Designing a nanobody against NusG

How can a nanobody hold a surface that mixes greasy side chains, charges and exposed backbone? Burying nonpolar groups is generally favorable, but polar groups that lose their water need new partners. That is the problem posed by this site on NusG, a transcription termination/antitermination protein from Bacillales. All structures and binding outcomes here come from computation, not experiment.

Target sequence: MKWYALSVETGCEEIVRAIIRRDFAPSILHAIVPKRRLCEKKQGHIHYVVKTMFPGYLLIRTAMNTKTYYKLREVPKVYSILNNSQIQRKIYNSDDIVSISNIPEEEVSILFQLLDRNHIINLSGAIVINSRVQVKCGPLKGMEGIIQKVDKRKNRAKISLSFLGSERLIDVGLEILQQ

Starting nanobody: QVQLQESGGGLVMTGGSLRLSCAVSGRSLSDYNMAWFRQAPGKEREFVSGMDWSGLFTYSADSVKDRFTISRDKTKNTVYLQMNSLKPEDTAVYYCAAGDPYYGLQYFKAEDGDYWGQGTQVTVSS

The two are predicted to dock like this:
Amino acid sequence: MKWYALSVETGCEEIVRAIIRRDFAPSILHAIVPKRRLCEKKQGHIHYVVKTMFPGYLLIRTAMNTKTYYKLREVPKVYSILNNSQIQRKIYNSDDIVSISNIPEEEVSILFQLLDRNHIINLSGAIVINSRVQVKCGPLKGMEGIIQKVDKRKNRAKISLSFLGSERLIDVGLEILQQ
Amino acid sequence: QVQLQESGGGLVMTGGSLRLSCAVSGRSLSDYNMAWFRQAPGKEREFVSGMDWSGLFTYSADSVKDRFTISRDKTKNTVYLQMNSLKPEDTAVYYCAAGDPYYGLQYFKAEDGDYWGQGTQVTVSS
């Protein structure tokens, strides 16, 4: 069983996940849509929104084979299974050879450490000392090494995640706590 | 069907050590986040130490993090808890649990354990 990234129509990630959940047994294929909670400030009011972490993609866990590959391609709004040009797998069909790549376990493990039970990266709480951000609670506690920059005004941290060997910069929620 | 079986509990003196084992059968331990919980008399079951499905991450409660170490042996499909410098407050029934691998270990609560062992008693005497 390996992890793969499924390319889908942007905005249809949960619709595709629901179809997969209906059409595949969980023991054959499991699908996840990672999300992030953000703090937004409108006219002095703070509210929280949940956004897809990787728009146009979802993660699947399966023992990939020819049958599963083509059954996934039949799902509405599914475009492809992503390929990492450095590591490729071949799927053989009567007319074509198709290359796909699994997501490295290290990338998936790091991602899942950040997710809650609803697959959301929730807000972290931090304090500021001498212009340094120290995380006190939440998913980024113990994961400070992935924080690239903090926007205190917008209550956001930009984090770096590796995804199929490429760096992805993602905004997540970060609250500045009163000392 | 997944079954968990703990072993290695017993009576030990303050400052002593024990090693608990949790044998997983029916499925690979790499399909789950694995954790140890404990329950002392009159208290709720509490998280002790966990390991993620990949084996790359561990997470331990602050009260034990410098004394207890979680590990695994994939060939034996077994998770271990090495408990050192034991104290009377470590006296409890220790349970092994398996849960969904799709979230961080810090969110693994007693209500999220899908499979549980029967428990093994650890008693620390003064």
């Amino acid at each position: 069983m390996k992890w793969y990234a499924l390319s889908v129509e942007t905005g249809c990630e949960e619709i595709v996940r629901a179809i997969i959940r209906r059409d595949f047994a969980p023991s054959i294929l499991h699908a996840i849509v990672p999300k992030r909670r953000l703090c937004e400030k409108k006219q002095g009011h703070i509210h929280y929104v949940v956004k897809t972490m990787f728009p146009g993609y979802l993660l699947i866990r399966t023992a990939m084979n020819t049958k599963t590959y083509y059954k996934l391609r039949e799902v509405p709004k599914v475009y492809s299974i992503l390929n990492n040009s450095q590591i490729q797998r071949k799927i053989y069909n009567s007319d074509d050879i198709v290359s796909i790549s699994n997501i490295p376990e290290e990338e998936v493990s790091i991602l899942f450490q950040l997710l809650d039970r609803n697959h959301i990266i929730n807000l972290s709480g931090a304090i500021v000392i001498n212009s340094r951000v120290q995380v006190k609670c939440g998913p980024l506690k113990g994961m400070e090494g992935i924080i690239q920059k903090v926007d205190k005004r917008k209550n956001r941290a930009k984090i770096s995640l590796s995804f199929l060997g490429s760096e992805r910069l993602i905004d997540v929620g970060l609250e500045i706590l009163q000392q | 069907q997944v079954q968990l079986q703990e072993s290695g509990g017993g009576l030990v003196m303050t400052g002593g050590s024990l090693r608990l084992s949790c044998a997983v059968s029916g499925r690979s331990l790499s399909d789950y986040n694995m954790a140890w919980f404990r329950q002392a008399p009159g208290k709720e079951r509490e998280f002790v130490s966990g390991m993620d499905w990949s084996g790359l991450f561990t997470y331990s409660a602050d009260s034990v993090k410098d004394r207890f170490t979680i590990s695994r042996d994939k060939t034996k499909n077994t998770v271990y808890l090495q408990m050192n410098s034991l104290k009377p407050e470590d006296t409890a029934v220790y349970y092994c649990a398996a849960g969904d691998p799709y979230y961080g270990l810090q969110y693994f609560k007693a209500e999220d354990g899908d499979y549980w062992g029967q428990g093994t008693q650890v008693t620390v005497s003064s």

Residues are numbered sequentially along each chain, not by an antibody scheme. At the start, the binder's CDR2 loop lies along the target helix spanning Glu105 to Gln113, while CDR3 reaches the following loop and neighboring strands. Each candidate makes one substitution in the running best, initially the starting nanobody.

1. Q: What happens on changing glutamine 106 to arginine in CDR3?

A: The substitution is predicted to stabilize the complex. Glutamine only grazes target Gln113, Gly138 and Pro139, whereas arginine rests against Gly138 and hydrogen-bonds to its backbone, probably helped by its longer reach. Binder Leu105 also gains a backbone hydrogen bond to target Gln113, though binder Tyr102 leaves target Ile32. Arg106 is carried forward.

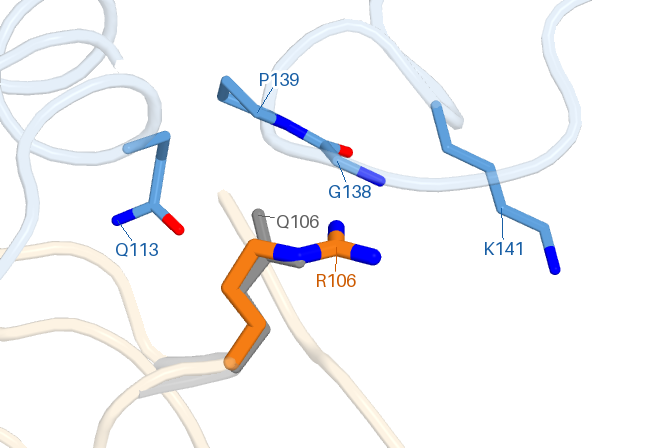
Glutamine 106 to arginine beside target Gln113, Gly138, Pro139 and Lys141, with the old side chain gray, the new one orange and target residues blue. In every panel, a dashed line is a polar contact in that particular model; some don't hold up in repeat predictions, and the text doesn't count them.

2. Q: How does proline 101 to isoleucine, in CDR3, fare?

A: It ranks worse. Proline brushes target Arg61 and Phe112; isoleucine presses against Arg61. Despite some gains nearby, binder Trp53 and Tyr102 both lose target Phe112, and binder Tyr103 loses target Asp116. Proline's rigid ring may help position these aromatics, and it stays.

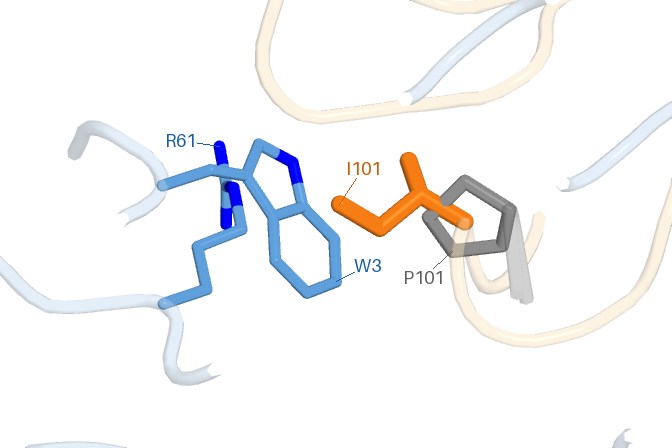
Proline 101 to isoleucine, with target Trp3 and Arg61.

3. Q: What about glycine 104 to serine in CDR3?

A: The modelled interaction gets weaker. Serine keeps glycine's backbone hydrogen bonds to target Phe112 and Leu115 and adds one to the backbone of Gln113, but binder Leu105 loses its own bond to that residue. Where backbones approach so closely, even a small side chain may disturb the fit. Glycine stays.

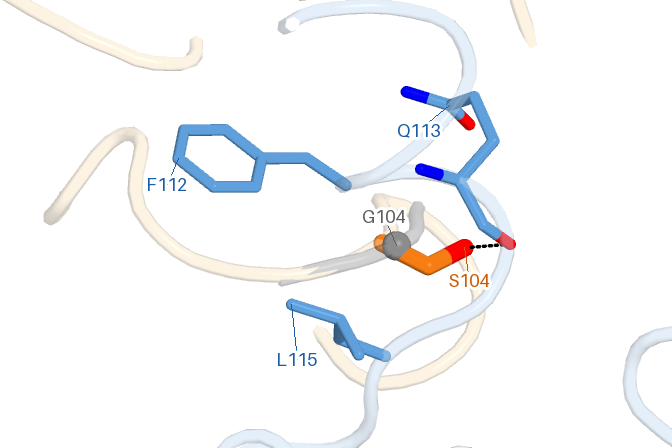
Glycine 104 to serine, with target Phe112, Gln113 and Leu115.

4. Q: Suppose we change tyrosine 107 to asparagine in CDR3?

A: This candidate is expected to be a much weaker binder. Tyrosine lies against target Leu115 and Asp116; asparagine trades that for a hydrogen bond to the Leu115 backbone. Binder Leu105 and Arg106 also lose their hydrogen bonds to the target, suggesting that tyrosine steadies the loop. It is retained.

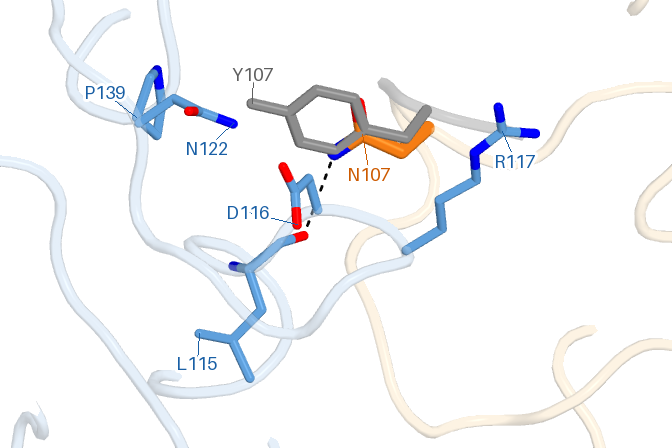
Tyrosine 107 to asparagine, with target Leu115, Asp116 and Arg117.

5. Q: In CDR2, what follows from aspartate 52 to valine?

A: It ranks far worse. Aspartate hydrogen-bonds to target Ser109, which valine's hydrocarbon side chain cannot do. No reliable bound arrangement emerges, so blaming the lost bond is an inference. The running best stands.

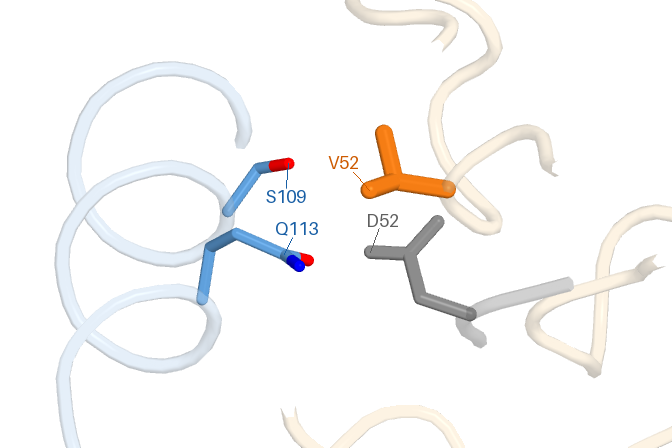
Aspartate 52 to valine, with target Ser109 and Gln113.

6. Q: And tyrosine 107 to phenylalanine?

A: This is predicted to destabilize the complex greatly, and its placement on the target is uncertain. Only a hydroxyl is removed, and tyrosine's contacts with target Leu115 and Asp116 do not explain why that matters. Since asparagine also ranks lower, ring and hydroxyl may both be needed. Tyrosine stays.

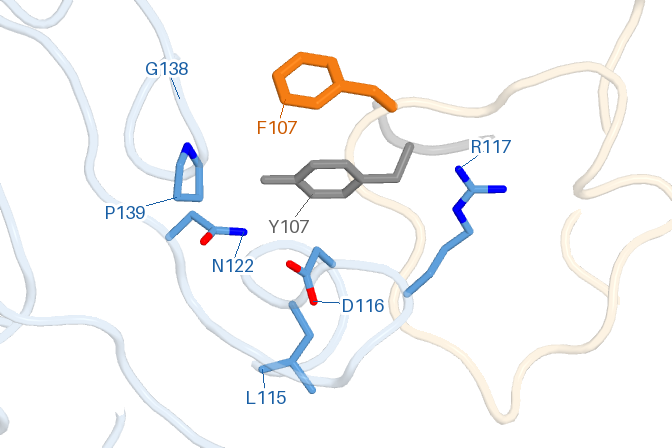
Tyrosine 107 to phenylalanine, overlaid on the earlier design's pose, with target Leu115, Asp116 and Asn122.

7. Q: What does aspartate 112 to leucine do in CDR3?

A: The ranking is essentially unchanged. Aspartate both touches target Arg117 and forms a salt bridge with it; leucine keeps only the contact. Nonpolar contact with the arginine may offset the lost charge pairing. Aspartate is kept.

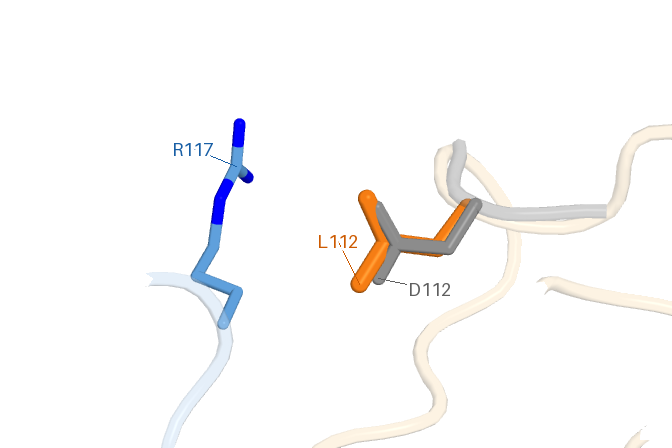
Aspartate 112 to leucine, with target Arg117.

8. Q: How about tyrosine 102 to serine in CDR3?

A: The candidate is predicted to bind more tightly. Tyrosine contacts target Trp3, His30 and Phe112. Serine keeps Trp3 and Phe112, exchanges His30 for Ile32 and hydrogen-bonds to target His119. The smaller residue plausibly settles closer, bringing its hydroxyl to a partner. Ser102 joins Arg106 in the running best.

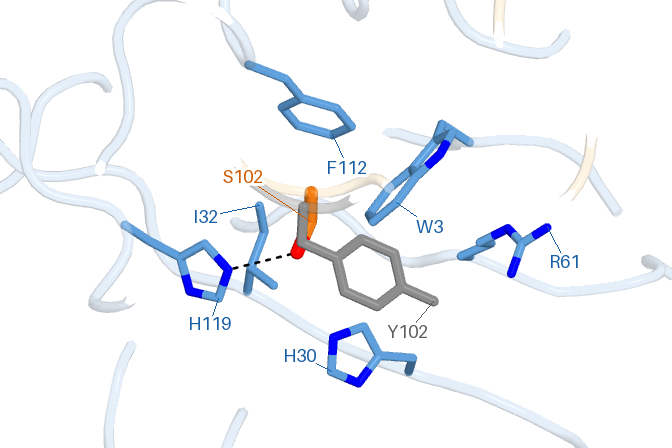
Tyrosine 102 to serine, with target Trp3, His30, Ile32, Phe112 and His119.

9. Q: What comes of arginine 106 to phenylalanine?

A: The modelled interaction gets much weaker, with no dependable binding geometry. Phenylalanine cannot replace arginine's hydrogen bond to the target Gly138 backbone. Together with the glutamine result, this suggests a need for a donor with long reach. Arginine remains.

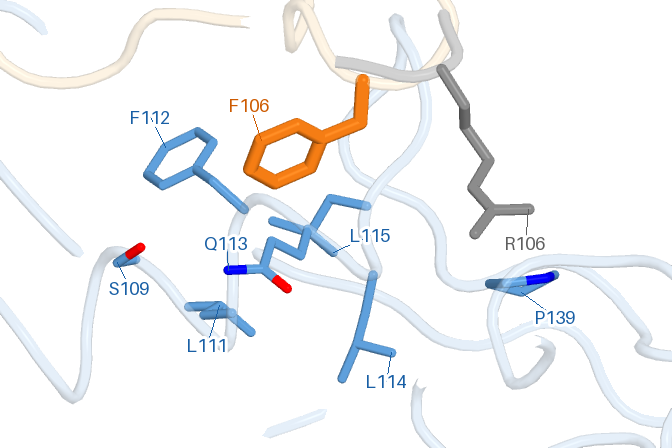
Arginine 106 to phenylalanine, with target Gln113, Leu115 and Pro139.

10. Q: Where does aspartate 112 to isoleucine land?

A: It ranks far worse. The salt bridge to target Arg117 gives way to a glancing touch. Binder Trp53 also loses target Phe112, and binder Arg106 its bond to target Gly138. Charge loss alone seems insufficient, since leucine is tolerated, albeit before Ser102 is introduced. Branching next to the backbone may be the difficulty. Aspartate stays.

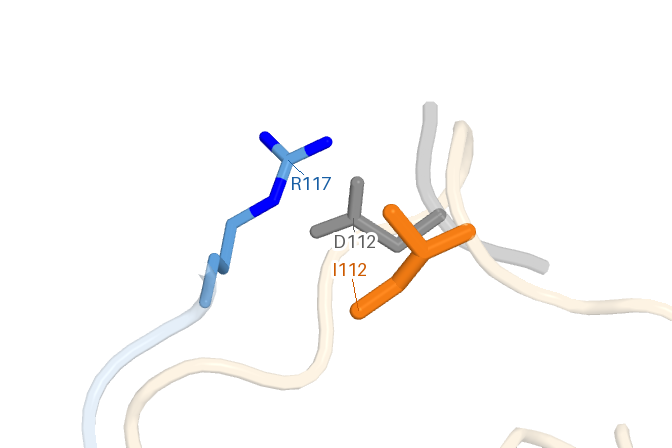
Aspartate 112 to isoleucine, with target Arg117.

11. Q: Back in CDR2, what of serine 54 to leucine?

A: A much weaker binder is expected. Serine's hydrogen bond to target Ser109 is replaced by simple contact with Glu105 and Ser109. A bulky, greasy group probably suits this polar stretch of helix poorly. Serine is retained.

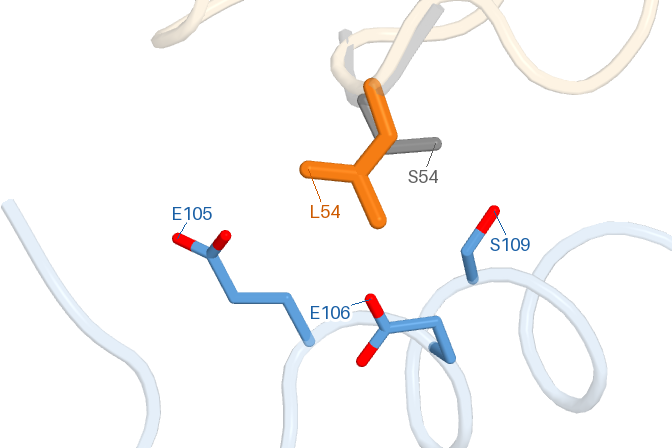
Serine 54 to leucine, with target Glu105, Glu106 and Ser109.

12. Q: What results from aspartate 112 to tryptophan?

A: It is predicted to destabilize the complex severely, and no trustworthy arrangement is found. Tryptophan cannot make the salt bridge to target Arg117 and may be too large to fit as leucine does. The running best is unchanged.

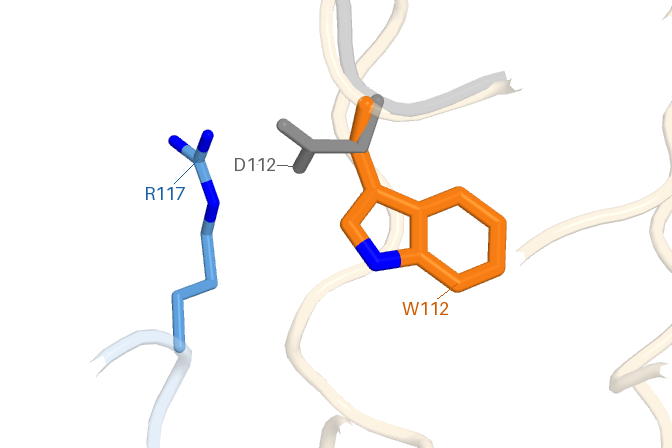
Aspartate 112 to tryptophan, overlaid on the earlier design's pose, with target Arg117.

13. Q: What if we change phenylalanine 57 to alanine in CDR2?

A: It ranks about the same. The ring covers target Ser109, Ile110 and Gln113; alanine reaches only Gln113. Binder Trp53 loses target Ser109 and Phe112, and binder Ser54 loses its hydrogen bond, while binder Ser102 gains a backbone bond to target His119. The contacts do not readily explain why so much loss costs so little. Phenylalanine is kept.

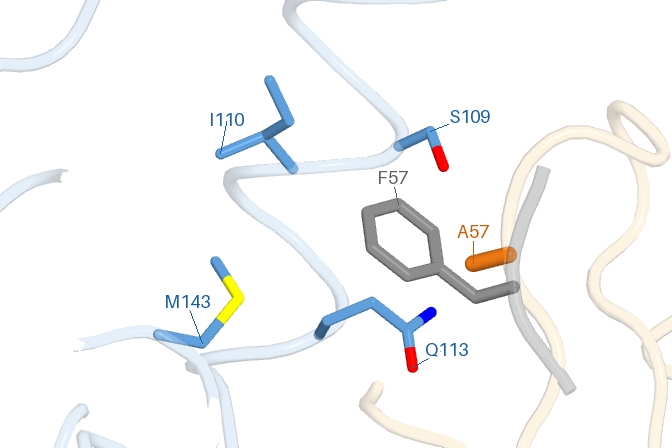
Phenylalanine 57 to alanine, with target Ser109, Ile110 and Gln113.

14. Q: How does serine 54 to arginine compare?

A: It is predicted to bind more weakly. Arginine trades the hydrogen bond to target Ser109 for a salt bridge with Glu105. Binder Asp100 gains a bond to target His30, but binder Leu56 and Phe57 lose target Glu106 and Ile110, respectively. As with leucine, bulk may spoil the fit against the helix. Serine stays.

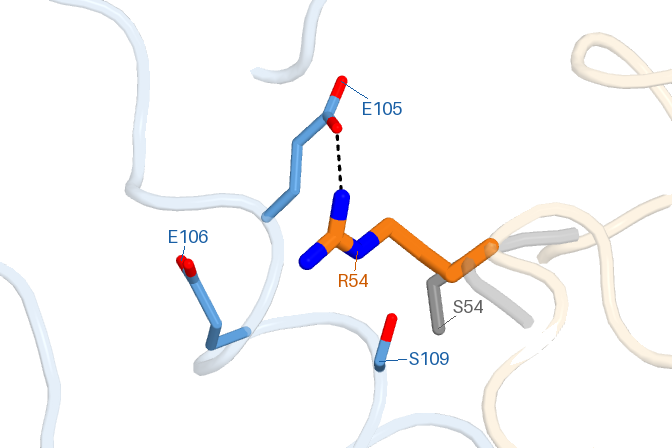
Serine 54 to arginine, with target Glu105, Glu106 and Ser109.

15. Q: What is the effect of aspartate 52 to asparagine?

A: The modelled interaction gets stronger. Both residues hydrogen-bond to target Ser109, so the contacts alone do not explain the gain. A neutral amide may be easier to bury on a helix carrying glutamates while, unlike valine, preserving the bond. Asn52 is carried forward.

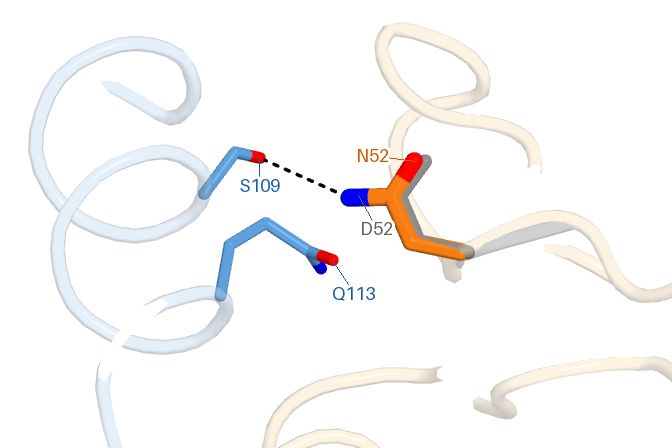
Aspartate 52 to asparagine, with target Ser109 and Gln113.

16. Q: What happens with leucine 105 to tyrosine in CDR3?

A: It ranks far worse. Leucine skims target Gln113, whereas tyrosine leans on it and forms a hydrogen bond. Binder Trp53 gains a bond to target Glu105, but binder Ser102 loses target Trp3 and swaps its side-chain bond to His119 for a backbone one. Binder Tyr103 also loses target Asp116. The ring probably displaces the loop, and leucine stays.

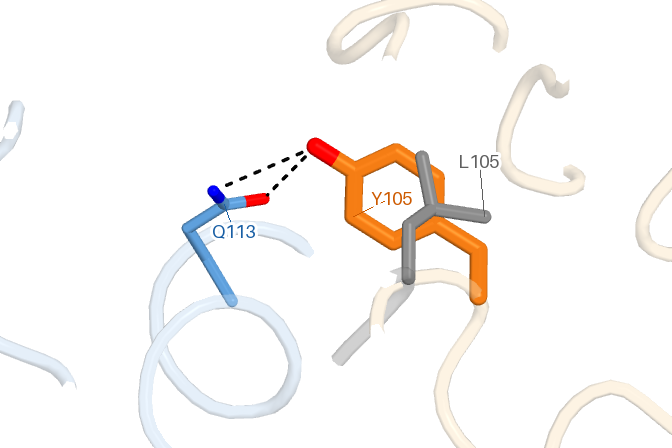
Leucine 105 to tyrosine, with target Gln113.

17. Q: With Ser102 and Asn52 now present, how does tyrosine 107 to asparagine fare?

A: It is predicted to bind more weakly, though by a smaller margin than before. Asparagine again bonds to the target Leu115 backbone and this time keeps contact with Asp116, while binder Ser54 gains contact with target Glu105. These apparently cannot replace the ring's contact with Leu115. Tyrosine remains.

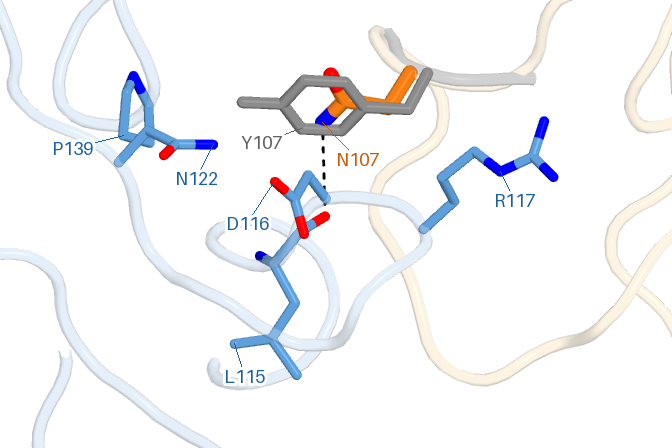
Tyrosine 107 to asparagine in the later design, with target Leu115, Asp116 and Arg117.

The best design overall combines glutamine 106 to arginine, tyrosine 102 to serine and aspartate 52 to asparagine. It ranks far better than the start, and its interface is predicted with confidence.

Final nanobody: QVQLQESGGGLVMTGGSLRLSCAVSGRSLSDYNMAWFRQAPGKEREFVSGMNWSGLFTYSADSVKDRFTISRDKTKNTVYLQMNSLKPEDTAVYYCAAGDPSYGLRYFKAEDGDYWGQGTQVTVSS

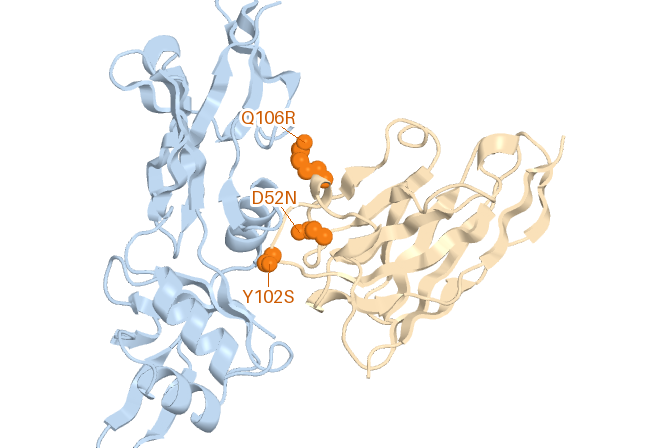
The final complex, with the target pale blue, the binder pale orange and side chains that differ from the start as orange spheres.

What does this target want? Along its helix, the predictions favor compact hydrogen-bonding partners for Ser109: neutral asparagine at binder position 52 and serine at 54. Binder Trp53 lies against the helix but is never varied, while the ring at 57 appears dispensable.

In CDR3, the predictions favor proline at 101, a small hydroxyl at 102 to meet target His119, and glycine at 104 for close backbone pairing. They also favor arginine at 106, which in the final model bonds to the backbone of target Gly138 and Lys141, and tyrosine at 107 against target Leu115 and Asp116. Opposite target Arg117, aspartate suits position 112, with leucine tolerated in the one setting tried.

The predictions disfavor added bulk at 54, 104 and 105, purely nonpolar side chains at 52, 106 and 107, and isoleucine or tryptophan at 112. A new contact tends not to help when neighboring residues lose theirs.